# Mutating a minibinder against a probable molybdenum cofactor guanylyltransferase

The target is a probable molybdenum cofactor guanylyltransferase from Acidobacteriota.

Target sequence: MWTGAILTGGKASRFGGQDKGTLVVEGRTILERQLSELSRIASETLIVGGGTPRDGVRLVSDIVPGRGPLGGLHAALTEAAFEVVVVVACDMPYVSAPWLAHLAALSQEADAVVPLTERGYHPLCAAYTRACLLPIAGRLAQGRLKMMDALADFKVRVVAADEIERFGDHHRLLANVNTPAELGGLALESHEL

Starting binder: MPITEERLERQPRRFRRELRELFDALKGADPELAYRVFLATARRLFRGDPRAFERFRREIERQ

Predicted complex (target, then binder):
């Protein structure tokens, strides 16, 4: 049994004053896409950092506000009903249920399961276990808020690009959309035959 | 910080290990921030017994 968590990032992640999850990508909002995929694999889904109420989804605020994505991850791990939390940043339109399930299933091997590609680590499309909670709490209290640095505190199972490719194009699966220009660029890349 | 090792030892045995681990993880941090993070995180550590968490929280806040 797994918890899904969508991290909105509060004010810092807002797109022109709007929640990034409300951007429409190929006919559906990013949030709608993510909820659809997570509902196939998770027993509950949290939206962390704010949002609009939705049936079957629990809204969670950062418990220690103003602490960036690490604060959101802390809130997700604290509020989750289950030991394994699959985390997705709110600006990732093309995550898929099979891919996210793979991350969650690998958590039996480690404290956290994190993709690594040519763009680096992707800690906000990853699985975390309850074992991550206390080290993260320590970092929050010490003001050491960099997500990448926190990975050193855990046993991490790295998922390399070739493993990700079993589920589709890793550039697409891990794509982030932050601006209208990036959305247009992403659509152009999708024109390939 | 109102959280002390003595106060942790008064908690039900099933919670003591994780509460102590949390306390240790927060050593050296700013006392006010450490208190806020401890309290926020401890709620998870009592999730099987929310009455125990509320009793613990009230004891801390009375200091």
């Amino acid at each position: 049994m797994w918890t899904g968590a969508i991290l909105t990032g509060g004010k810092a992640s807002r797109f022109g004053g709007q929640d990034k999850g409300t951007l429409v990508v190929e006919g559906r909002t990013i949030l709608e896409r993510q909820l659809s995929e997570l509902s196939r694999i998770a027993s509950e889904t949290l939206i962390v950092g704010g949002g609009t109420p939705r049936d079957g989804v629990r809204l969670v605020s950062d418990i220690v506000p103003g602490r960036g994505p690490l604060g959101g991850l802390h809130a997700a791990l604290t509020e989750a009903a289950f030991e394994v939390v699959v985390v997705v940043a709110c600006d990732m339109p093309y995550v898929s249920a099979p891919w996210l399930a793979h991350l969650a299933a690998l958590s039996q091997e480690a404290d956290a399961v994190v993709p690594l590609t040519e763009r680096g680590y992707h800690p906000l499309c990853a699985a975390y276990t309850r074992a991550c909670l206390l080290p993260i709490a320590g970092r929050l209290a010490q003001g050491r808020l960099k997500m990448m640095d926190a990975l050193a505190d855990f046993k991490v199972r790295v998922v390399a690009a070739d493993e990700i490719e079993r589920f589709g194009d890793h550039h697409r699966l891990l794509a982030n959309v932050n601006t209208p220009a990036e959305l247009g660029g992403l659509a152009l890349e999708s024109h390939e035959l | 910080m109102p959280i002390t090792e003595e106060r942790l030892e008064r908690q039900p045995r099933r919670f003591r290990r994780e509460l102590r681990e949390l306390f240790d993880a927060l050593k050296g941090a700013d006392p006010e921030l450490a208190y806020r993070v401890f309290l926020a995180t401890a709620r998870r550590l009592f999730r099987g017994d929310p009455r125990a968490f509320e009793r613990f929280r009230r004891e801390i806040e009375r200091q």

All structures and binding outcomes here come from computation rather than experiment.

## 1. Leu22 to Val

In the starting binder, the first template, Leu22 rests against target Leu134. What happens when it becomes Val?

Computed binding goes down sharply, and the template stays. The variant cannot be placed reliably on the target, perhaps because Val is too short to reach Leu134.

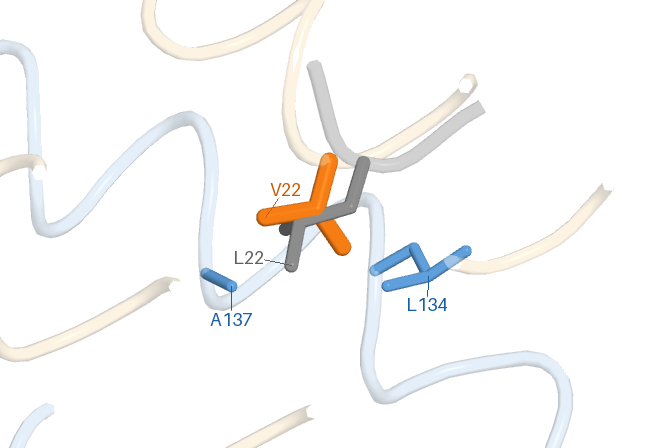
Leu22 to Val, with the old side chain in gray, the new one in orange and target Leu134 and Ala137 in blue. Each close-up shows one of several predicted models, with close polar atoms joined by dashes; the discussion ignores those that don't recur across predictions.

## 2. Leu45 to Ile

Leu45, in the binder's third helix, only grazes target Arg130. Does its isomer Ile make a difference?

The variant is predicted to bind far better and becomes the template. Ile45 brushes target Arg130 and Leu134, and binder Lys27 gains a backbone hydrogen bond to target Gln142. These modest changes do not readily explain so large a gain.

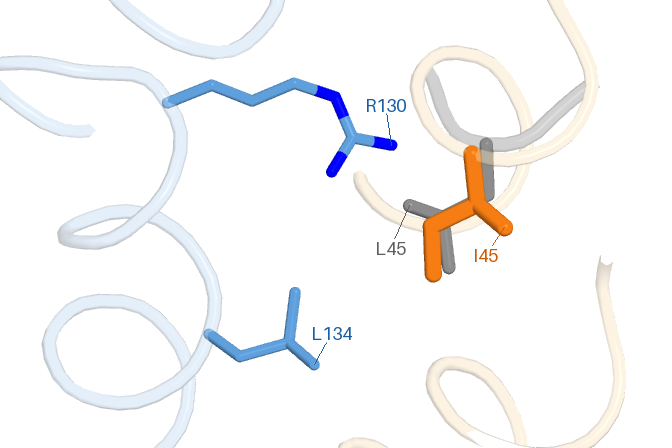
Leu45 to Ile beside target Arg130 and Leu134.

## 3. Glu21 to Asp, Val37 to Glu, Ala40 to Gly

Binder Glu21 skims target Leu134, Val37 sits against target Ala137 and Ala141, and Ala40 meets target Ile63. How do these mutations fare together?

They come out far behind in the prediction and are dropped. No reliable complex emerges. Glu37 may force a charge into a nonpolar patch and Gly40 may loosen the helix, but neither is tested alone.

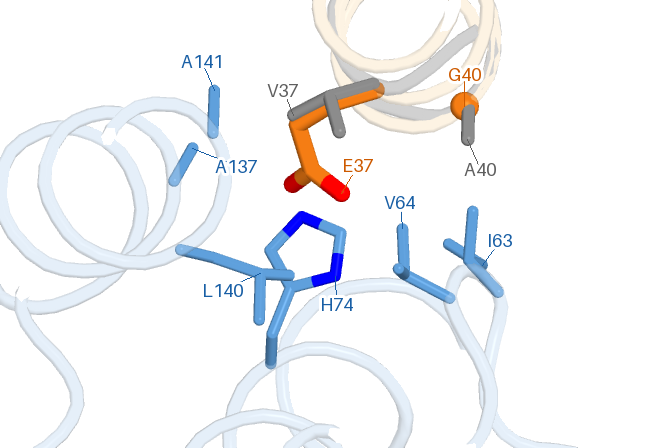
Val37 to Glu and Ala40 to Gly, overlaid on the template's pose near target Ile63, Ala137 and Ala141.

## 4. Arg14 to Ser, Phe15 to Thr, Ile45 to Leu

Binder Arg14 and Phe15 make no lasting target contact, while Ile45 lightly touches target Arg130 and Leu134. What follows from changing all three?

Predicted affinity is much lower, so the template stands. Leu45 loses touch with Leu134, and binder Lys27 loses its bond to target Gln142. Undoing variant 2 is a likely cause, though the other mutations may contribute.

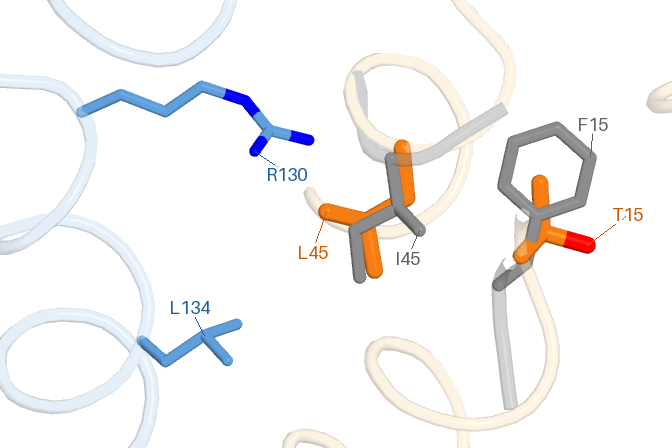
Ile45 to Leu and Phe15 to Thr, with target Arg130 and Leu134.

## 5. Arg44 to Lys

Binder Arg44 lies along target Thr78, Arg130 and Leu133 and forms a salt bridge with target Glu83. What does Lys do here?

Computed binding is about the same, and the template keeps Arg. Lys44 retains the packing and hydrogen-bonds to the backbone of target Leu77 and Ala80. Binder Arg47 takes over the salt bridge, which may compensate.

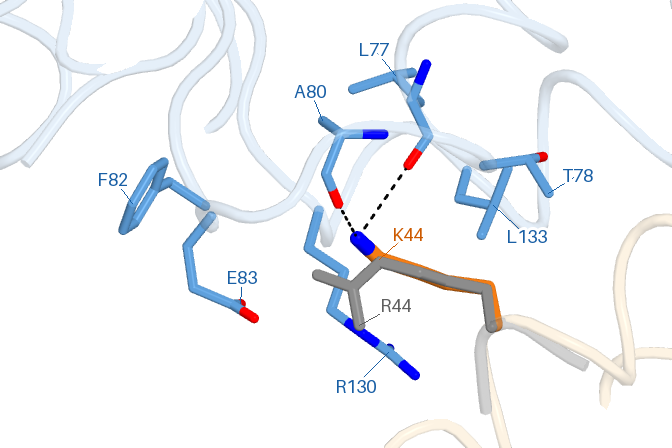
Arg44 to Lys among target Leu77, Thr78, Ala80, Glu83, Arg130 and Leu133.

## 6. Ala25 to Leu

Ala25, in the binder's second helix, makes only a backbone hydrogen bond to target Gln142. How does the larger Leu compare?

It comes out ahead in the prediction and joins the template. Leu25 keeps the bond and reaches target Leu134, while binder Glu21, Leu26 and Thr41 also gain packing. Covering more nonpolar surface probably helps.

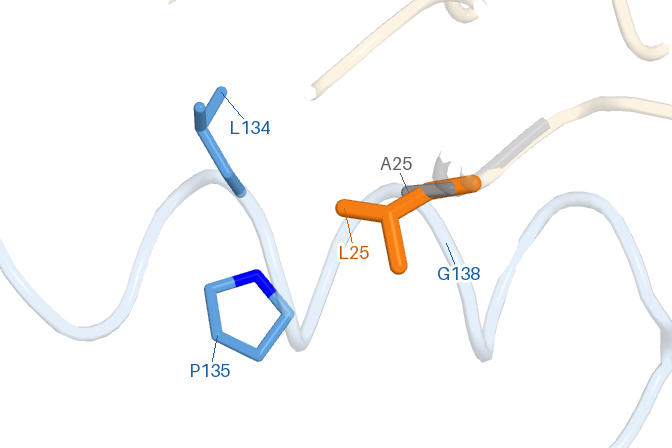
Ala25 to Leu near target Leu134, Pro135 and Gly138.

## 7. Leu25 to Ile

Binder Leu25 now touches target Leu134 and bonds to target Gln142. What if it becomes Ile?

This variant is expected to be a weaker binder, so Leu stays. Ile25 keeps those contacts, but binder Leu26 leaves target Ala141 and binder Lys27 loses its bond to Gln142. Branching close to the backbone may shift these neighbors.

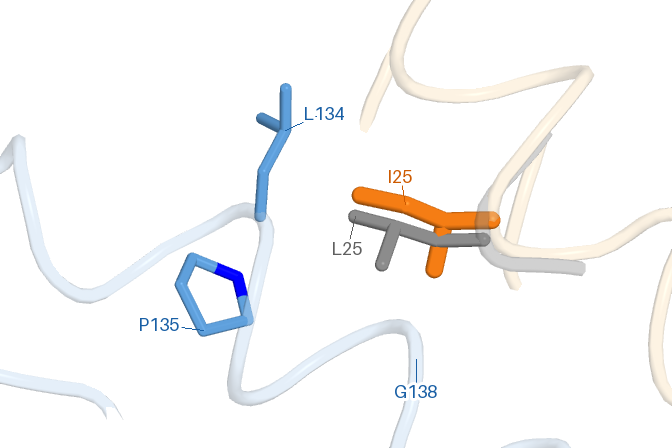
Leu25 to Ile near target Leu134, Pro135 and Gly138.

## 8. Arg7 to Ile, Lys27 to Ala, Leu33 to Ile

Binder Arg7 has no regular target partner, Lys27 makes a backbone bond to target Gln142, and Leu33 lies against target Val64 and Ala141. Where does this combination land?

Computed binding goes up, and all three mutations enter the template. Ala27 keeps the bond, and Ile33 adds target Arg67 to its contacts. A closer fit at position 33 is plausible, but the credit cannot be divided.

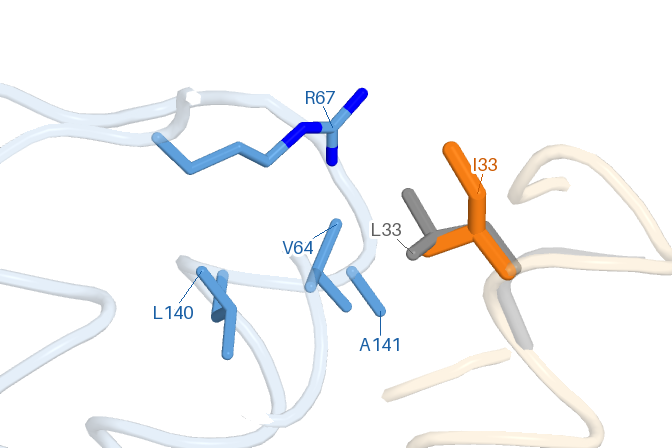
Leu33 to Ile among target Val64, Arg67, Leu140 and Ala141.

## 9. Thr41 to Tyr

Binder Thr41 hydrogen-bonds to target His74 and rests on target Leu133. What is the effect of Tyr, which also carries a hydroxyl?

The variant is predicted to bind far worse, and Thr stays. Tyr41 contacts target Leu133 and Leu134 but loses the His74 bond, while binder Glu18 loses its salt bridge to target Arg130. The ring is probably too bulky for this site.

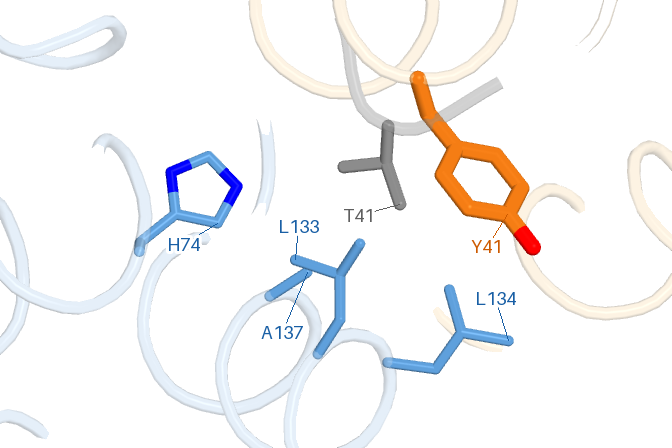
Thr41 to Tyr among target His74, Leu133, Leu134 and Ala137.

## 10. Pro2 to Arg, Glu9 to Ala, Leu26 to Ala

Of these binder residues, only Leu26 steadily touches the target, at Ala141. What comes of mutating them together?

Predicted affinity is far lower, leaving the template unchanged. None of the new residues holds a target contact. Lost packing from Leu26 is the likeliest reason, although it is not isolated.

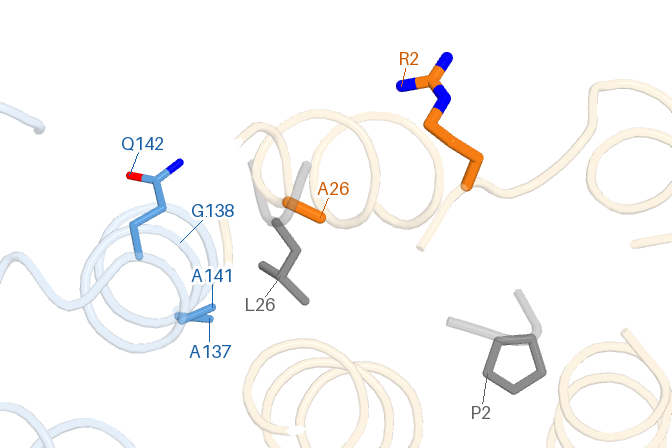
Leu26 to Ala and Pro2 to Arg, with target Ala137, Gly138, Ala141 and Gln142.

## 11. Leu25 to Ala

Binder Leu25 still contacts target Leu134 and Gln142. How does Ala fare in the current template?

It comes out behind in the prediction and is not kept. The backbone bond survives, but binder positions 21 and 25 release Leu134, and binder Leu26 releases target Ala141. This supports the packing explanation for variant 6.

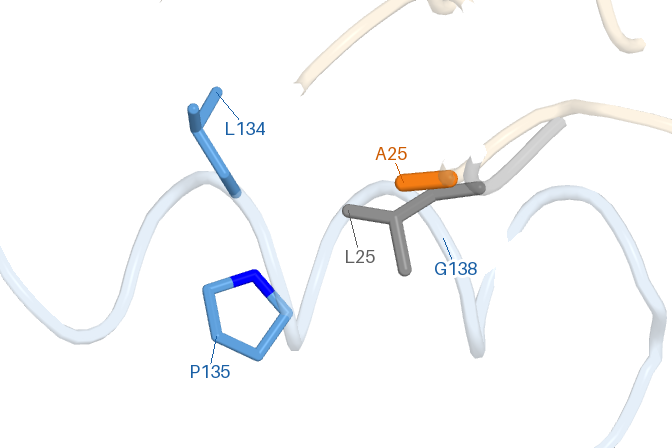
Leu25 to Ala near target Leu134, Pro135 and Gly138.

## 12. Glu21 to Gln, Thr41 to Leu, Arg44 to Leu

Binder Glu21 leans on target Leu134, Thr41 bonds to target His74, and Arg44 pairs with target Glu83. What do less polar replacements bring?

The result is expected to be a much weaker binder and is set aside. Gln21 has no stable contact, Leu41 just grazes Leu134, and Leu44 retains only target Thr78. Losing the hydrogen bond and salt bridge together could explain the drop.

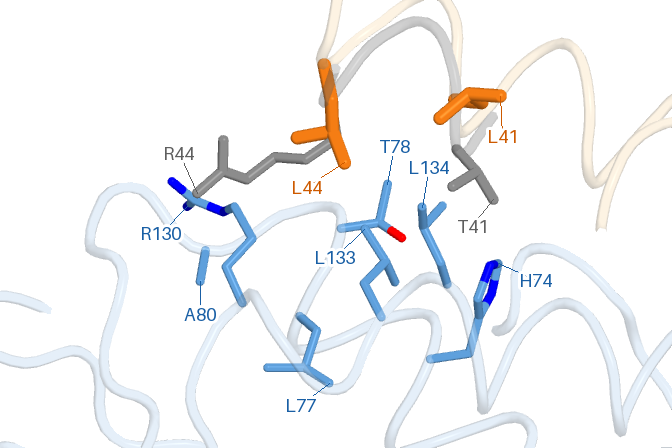
Arg44 to Leu and Thr41 to Leu, with target His74, Thr78, Leu133 and Leu134.

## 13. Leu22 to Met, Arg36 to Phe, Ile45 to Leu

Binder Leu22 meets target Leu134, Arg36 meets target Ile63, and Ile45 skims target Arg130 and Leu134. How does this set compare?

Computed binding goes down steeply, and the template holds. Met22 still reaches Leu134, but Phe36 only brushes Ile63 and Leu45 only Arg130. Leu45 is again a suspect, though the others may share the blame.

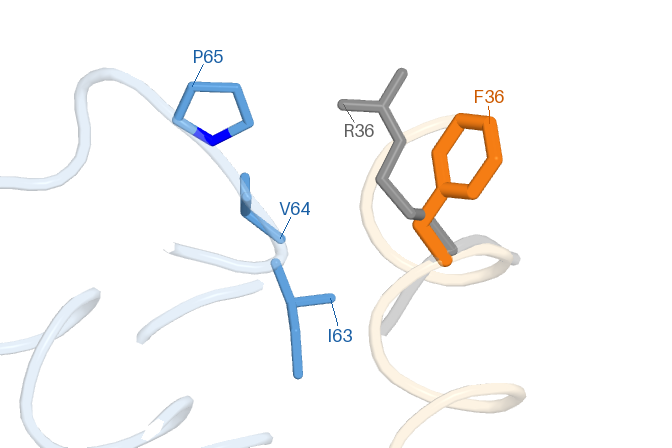
Arg36 to Phe beside target Ile63, Val64 and Pro65.

## 14. Glu9 to Ala, Arg20 to Phe, Leu39 to Ile

None of these binder residues consistently touches the target. Does changing them matter?

Predicted affinity is essentially unchanged, and so the template stays. The new side chains also lack lasting target contacts, which probably explains the tie.

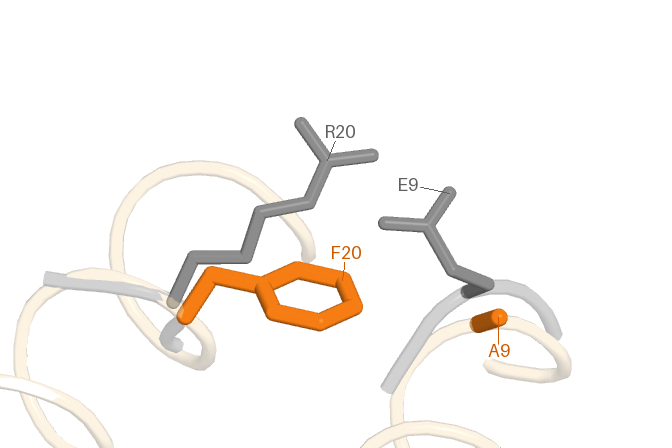
Glu9 to Ala and Arg20 to Phe, with no target residue near enough to draw.

## 15. Ala40 to Arg

Binder Ala40 touches only target Ile63. What happens with a long, charged Arg?

The variant comes out about level in the prediction and is not adopted. Arg40 packs broadly, hydrogen-bonds to target Ser61 and Thr78, and forms a salt bridge with target Glu79. The cost of immobilizing Arg and stripping away its water may cancel these gains.

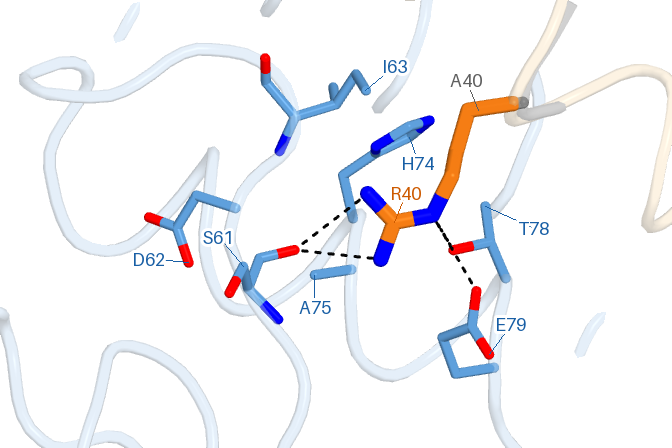
Ala40 to Arg among target Ser61, Ile63, His74, Thr78 and Glu79.

## What the predictions favor

The best design is variant 8, predicted to bind far better than the start. It carries Arg7 to Ile, Ala25 to Leu, Lys27 to Ala, Leu33 to Ile and Leu45 to Ile.

Final binder: MPITEEILERQPRRFRRELRELFDLLAGADPEIAYRVFLATARRIFRGDPRAFERFRREIERQ

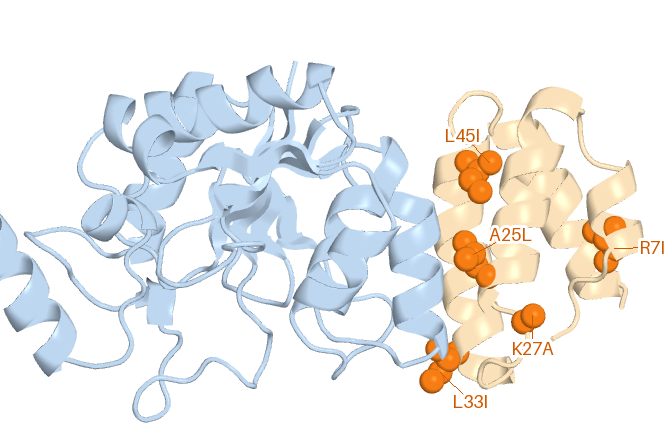
The final complex, with the target in pale blue, the binder in pale orange and the mutated side chains as orange spheres.

The predictions favor nonpolar side chains along the target helix bearing Leu134, Ala137 and Ala141: Leu at binder positions 22 and 25, and probably Leu26, Ile33 and Val37. Shape matters as well as size, since Leu beats Ile at 25 while Ile far outdoes Leu at 45.

Around this patch, they favor keeping a small hydrogen-bonding Thr41 facing target His74, Arg or Lys at 44 near target Thr78 and Glu83, and perhaps the untested Glu18 opposite target Arg130. Position 40 accepts Ala or Arg, so extra contacts alone need not raise predicted affinity.

The predictions argue against shortening binder Leu22 or Leu25 and against bulk at 41. On the weaker evidence of combined mutations, they also disfavor Ala at 26, a charge at 37, Gly at 40 and Leu at 44.